User: The target is a putative endonuclease from Neisseriaceae: MLAAEQLALFSLPAPESGGSWSVYLILCDNQSLYCGISNRPEARFAAHLSGKGARYTRIRKPLSMRLVYHELSHEHALRAEIRIKQLTAAQKQQLWQLLPNFQTA

The starting minibinder is: SVARELRRIGRRLDELDAAFDRMSVRAVRPRLDRINQHLIRVGMRATGADAETSAELTDRVDDLYDLLRERARQ

Reply: All structures and binding outcomes here are computational estimates, and none has been measured.

User: Binder T58 only grazes target Y34, E81 and K85. Does T58R weaken or strengthen the grip?

Reply: It strengthens the predicted grip, and this mutant becomes the parent. The arginine rests against target L78 and forms a salt bridge with E81, which apparently outweighs repulsion from nearby K85.

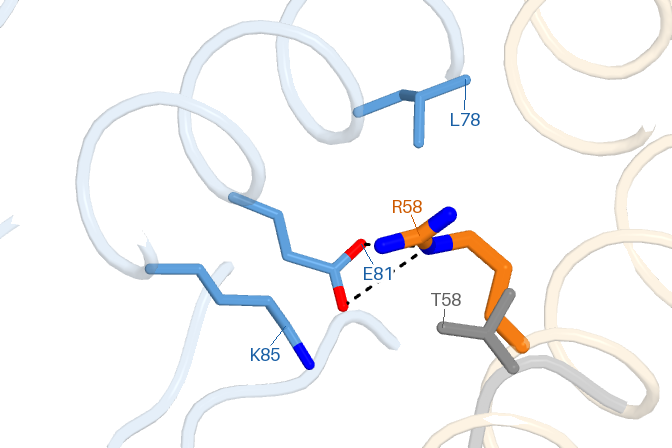
T58R beside target L78, E81 and K85, with the old side chain gray, the new one orange and target residues blue. Dashes in these pictures mark polar contacts in a single prediction; some don't hold up in repeat predictions, and the text doesn't count them.

User: Binder R58 pairs with target E81, binder D59 bonds to target Y34 and R44, and binder D63 has no steady partner. Is R58A+D59N+D63L beneficial?

Reply: No, it is predicted to be highly detrimental. The binder shifts, its N59 bonding to target H48 and its L63 touching target Y34 and T57. Losing the salt bridges probably hurts, though no change is isolated.

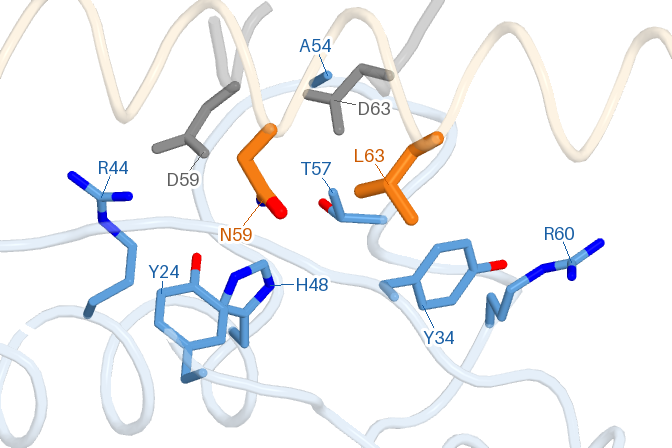
D59N and D63L near target Y34, R44, H48 and T57.

User: Binder M44 touches target L78 and R79, binder A55 meets target W21, and binder D62 pairs with target K85 near E81. Is M44F+A55S+D62S worth pursuing?

Reply: Yes, it is predicted to bind better and becomes the parent. The phenylalanine covers target E75, L78, R79 and I82, while binder S55 and S62 hydrogen-bond to target R44 and K85, respectively. Broader packing, new bonds and less repulsion from target E81 may all contribute.

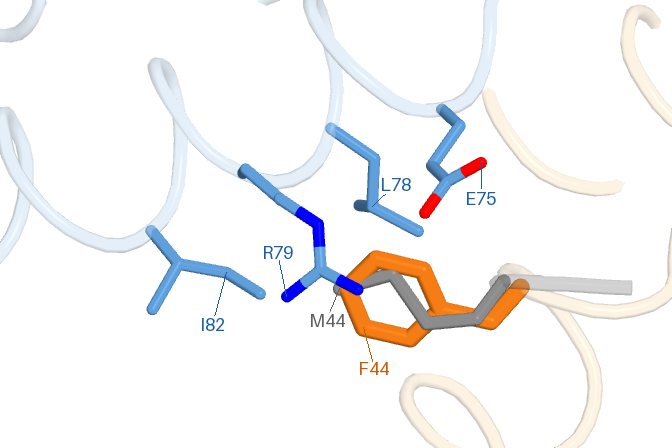
M44F with target E75, L78, R79 and I82.

User: Binder L67 lies against target Y56 and I59. Is L67W beneficial, detrimental or neutral?

Reply: Neutral in the predictions, so the parent stays. Tryptophan also reaches target R55, but binder D63 loses its salt bridge to target R60, perhaps cancelling any gain.

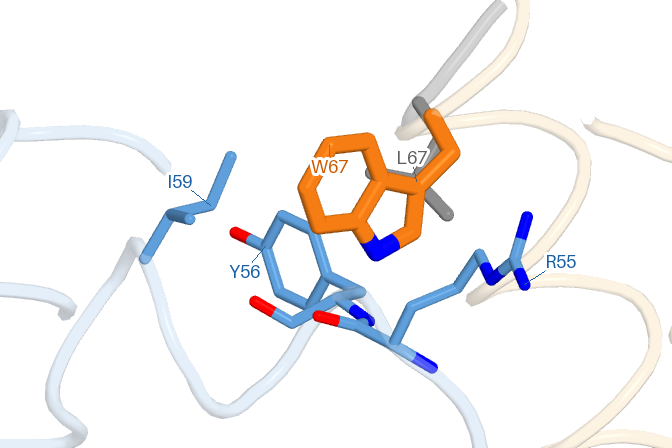
L67W with target R55, Y56 and I59.

User: Binder F44 covers the patch around target L78, and binder D63 contacts target Y56 and R60. What affinity change is expected for F44M+D63A?

Reply: A large predicted decrease. Methionine keeps only target L78, and alanine touches target I59. Thinner packing and lost salt bridges to target R60 could both matter.

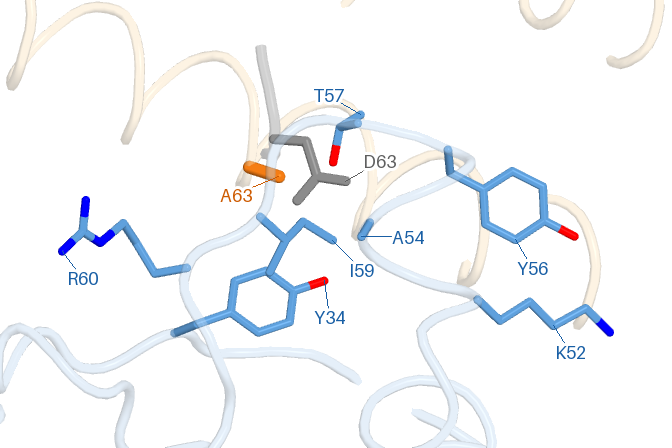
D63A near target Y56, I59 and R60.

User: Binder E52 touches target W21, bonds to N39 and pairs with R40. Does E52R loosen or tighten the grip?

Reply: It greatly loosens the modelled grip. Arginine still touches target N39 but puts positive charge beside R40, probably turning attraction into repulsion.

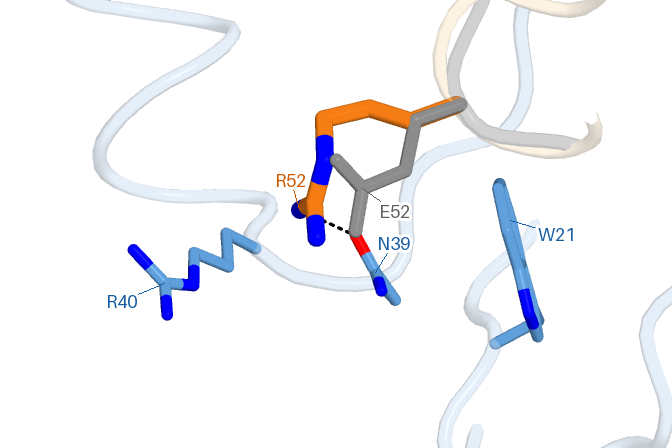
E52R with target W21, N39 and R40.

User: Binder F44 rests on target E75, L78, R79 and I82. Does F44E help engagement?

Reply: No, predicted binding is far worse, and no reliable bound arrangement emerges. A carboxylate presumably suits nonpolar target L78 and I82 poorly, even with R79 nearby.

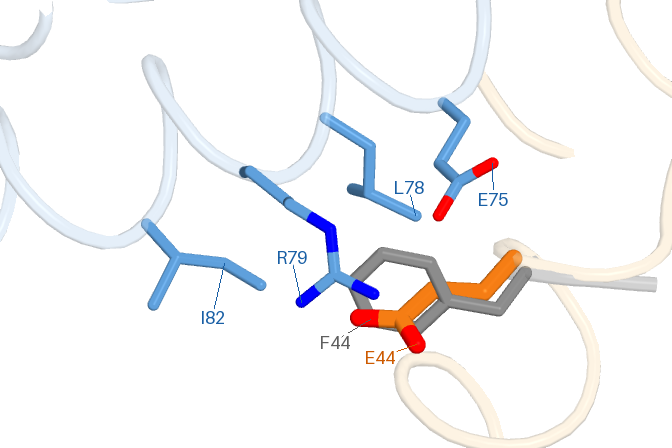
F44E laid onto the parent's pose, with target E75, L78, R79 and I82.

User: With binder F44 on that patch and binder D63 paired with target R60, is F44M+D63Q worth pursuing?

Reply: No, it is expected to bind far worse. Glutamine hydrogen-bonds to target Y34, while methionine merely brushes target L78. Both mutants containing F44M fare badly, suggesting the ring matters, although neither isolates it.

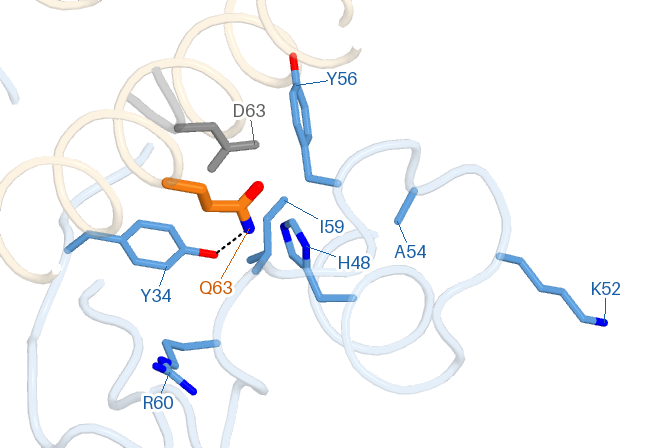
D63Q near target Y34, Y56 and R60.

User: Binder F20 has no lasting contact, while binder S55 touches target W21 and I37 and bonds to R44. Which label fits F20Y+S55N: beneficial, detrimental or neutral?

Reply: Strongly detrimental, as computed. Tyrosine skims target R55, and asparagine bonds to the target's I37 backbone instead of R44. The larger amide may disturb its neighbours, since binder E52, R58 and D59 lose packing, but either change could be responsible.

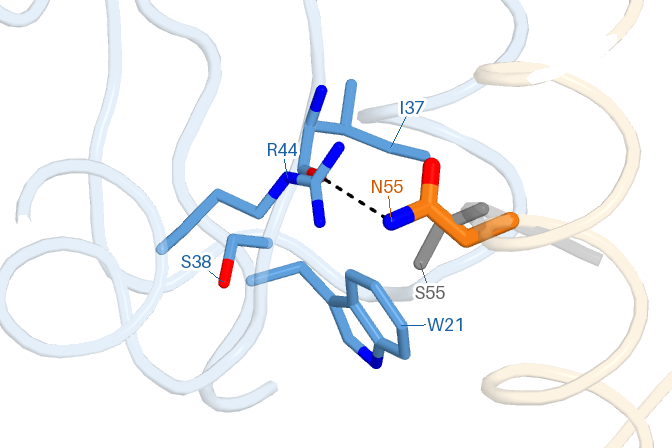
S55N with target W21, I37, S38 and R44.

User: Binder D63 touches target Y56 and pairs with target R60. How should D63M affect affinity?

Reply: An increase is predicted, making this the parent. Methionine gives up the salt bridge and nestles against target Y34, H48 and Y56. A flexible, nonpolar chain likely suits these rings better than a carboxylate does.

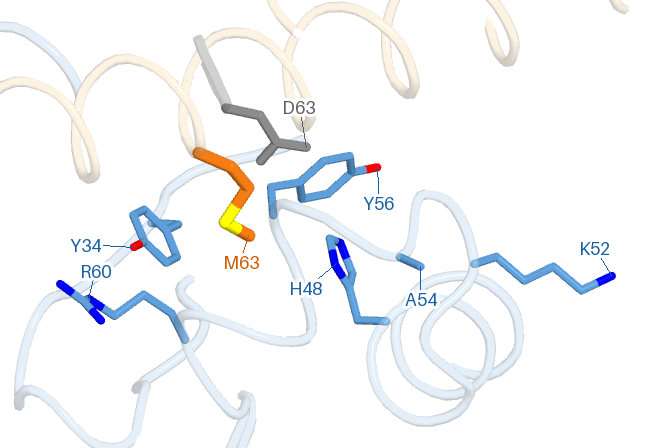
D63M near target Y34, H48, Y56 and R60.

User: Binder E52 now bonds to target S38, N39 and R44, and binder S55 to target I37 and R44. Does E52A+S55D weaken or strengthen the hold?

Reply: It sharply weakens the predicted hold, leaving the binder's placement uncertain. Alanine cannot make glutamate's side-chain bonds, and aspartate may fit the serine's site poorly, but their effects cannot be separated.

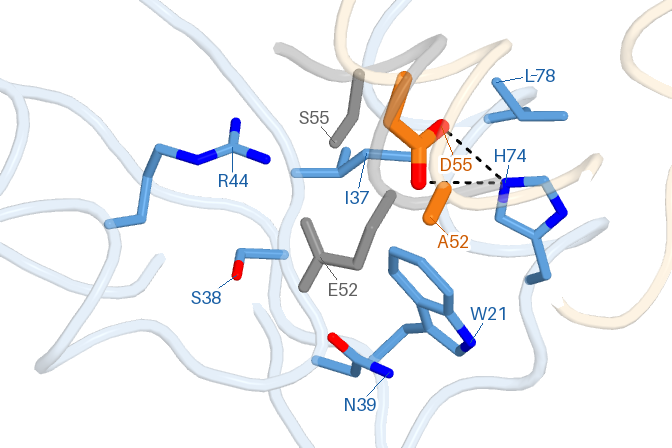
E52A+S55D near target I37, S38, N39 and R44.

User: Binder S55 sits against target I37, and binder S62 touches target Y34 and bonds to K85. Can S55E+S62D be regarded as beneficial?

Reply: No, it is modelled as very detrimental. Glutamate bonds to target H74, and aspartate to target Y34 and K85, yet both lie near target E81. Repulsion is a plausible cause, and binder F44 also loses some packing.

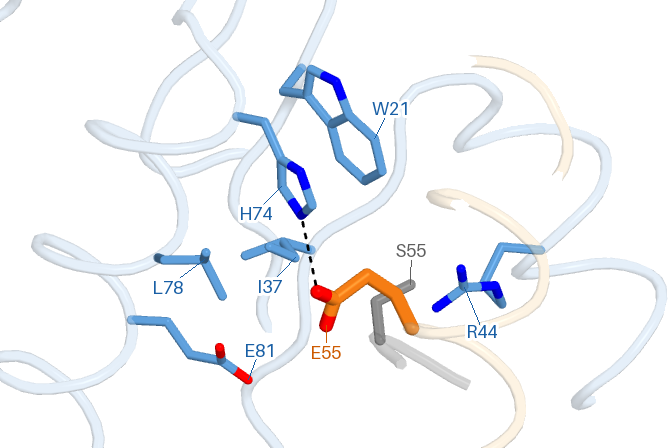
S55E near target W21, I37, H74 and E81.

User: Binder R58 leans on target L78 and pairs with E81. Is R58Y worth taking further?

Reply: No, its predicted binding is much worse. Tyrosine touches both target residues but makes no salt bridge, suggesting that this position needs charge more than bulk.

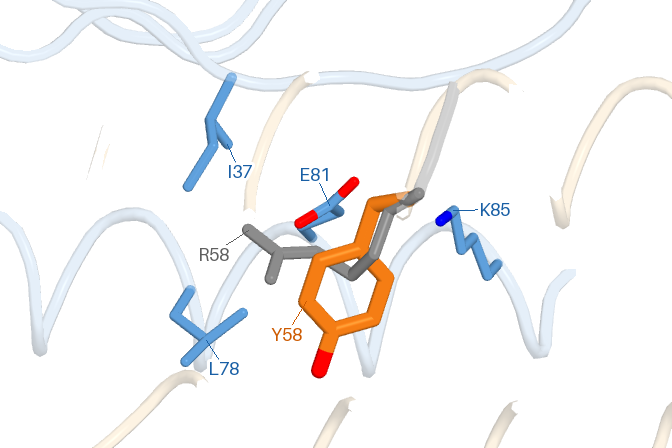
R58Y with target I37, L78, E81 and K85.

User: Binder F44 still spans target E75, L78, R79 and I82. Would you call F44Y beneficial, detrimental or neutral?

Reply: Detrimental, by prediction. Tyrosine keeps the same partners, so the contacts do not readily explain the loss. Its hydroxyl may be costly to bury.

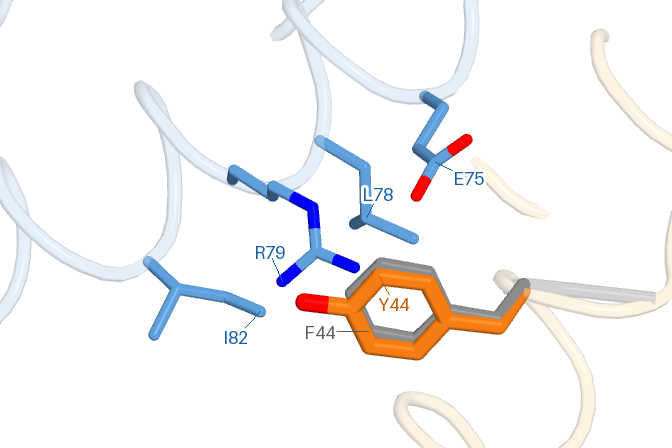
F44Y with target E75, L78, R79 and I82.

User: Binder D17 forms a salt bridge with target R55, while binder R60 has no steady partner. What is the expected affinity change for D17S+R60E?

Reply: A predicted increase, and this mutant becomes the parent. Serine lies against target R55 and Y56. Target R55 now pairs with binder E60 and D14 instead of D17 and D21, and bonds to the binder's G10 backbone. This arrangement may hold it better, though neither change earns the credit alone.

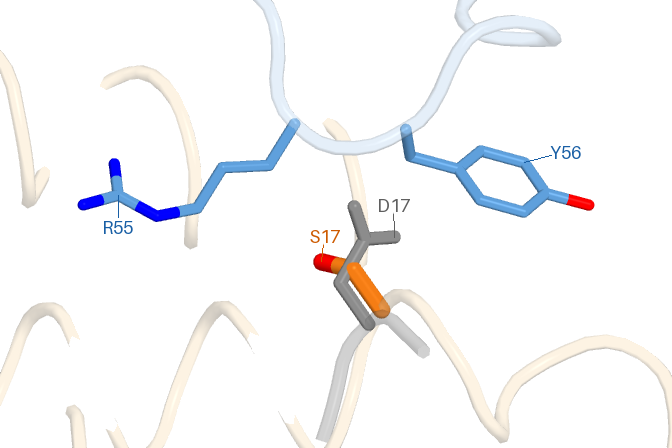
D17S with target R55 and Y56.

User: Binder G10 makes that backbone bond, and binder L67 touches target Y56 and I59. Does G10D+L67R weaken or strengthen the grip?

Reply: It weakens the computed grip. Aspartate pairs with target R55, while arginine keeps target I59 but loses Y56. Poorer nonpolar packing may outweigh the new salt bridge, though either change could be at fault.

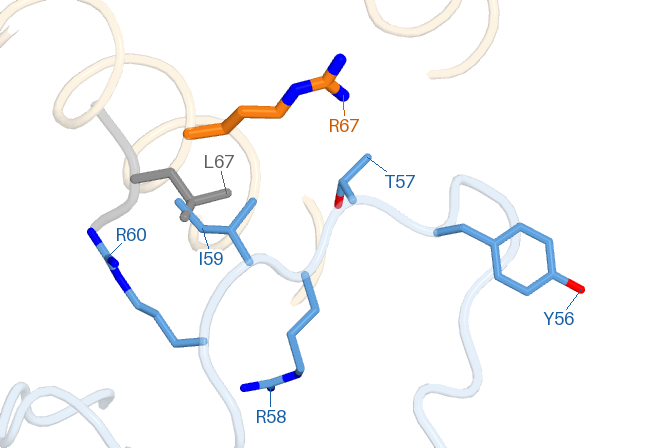
L67R near target Y56, R58, I59 and R60.

User: Which design is best overall?

Reply: The one carrying D17S+M44F+A55S+T58R+R60E+D62S+D63M, predicted to bind far better than the start, with a confidently modelled interface: SVARELRRIGRRLDELSAAFDRMSVRAVRPRLDRINQHLIRVGFRATGADAETSSELRDEVSMLYDLLRERARQ

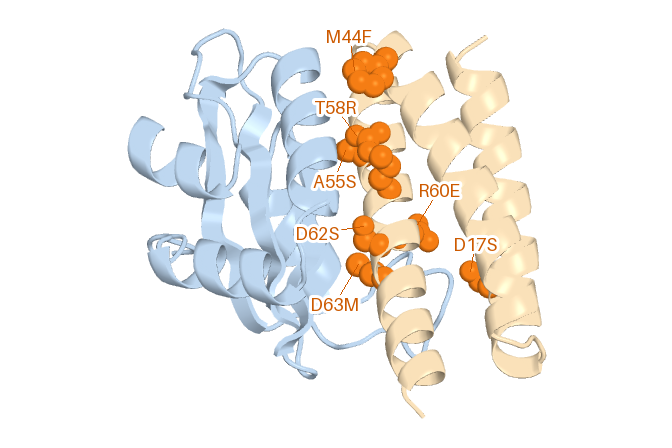
The final complex, with the target pale blue, the binder pale orange and changed side chains as orange spheres.

User: What does this target want from a binder?

Reply: The predictions favor an interface carried mainly by the binder's third helix. There, glutamate at 52 and aspartate at 59 meet target R44, arginine at 58 pairs with target E81, and methionine at 63 lies against target Y34 and H48. Leucine suffices at binder position 67. On the second helix, they favor phenylalanine at 44 against target L78, R79 and I82.

Combined changes also support small, neutral serines at binder positions 55 and 62, and binder S17 with E60 around target R55. The predictions argue against reversing the charge at binder 52, removing it at 58, putting an acid or hydroxyl at 44, and crowding acids beside target E81.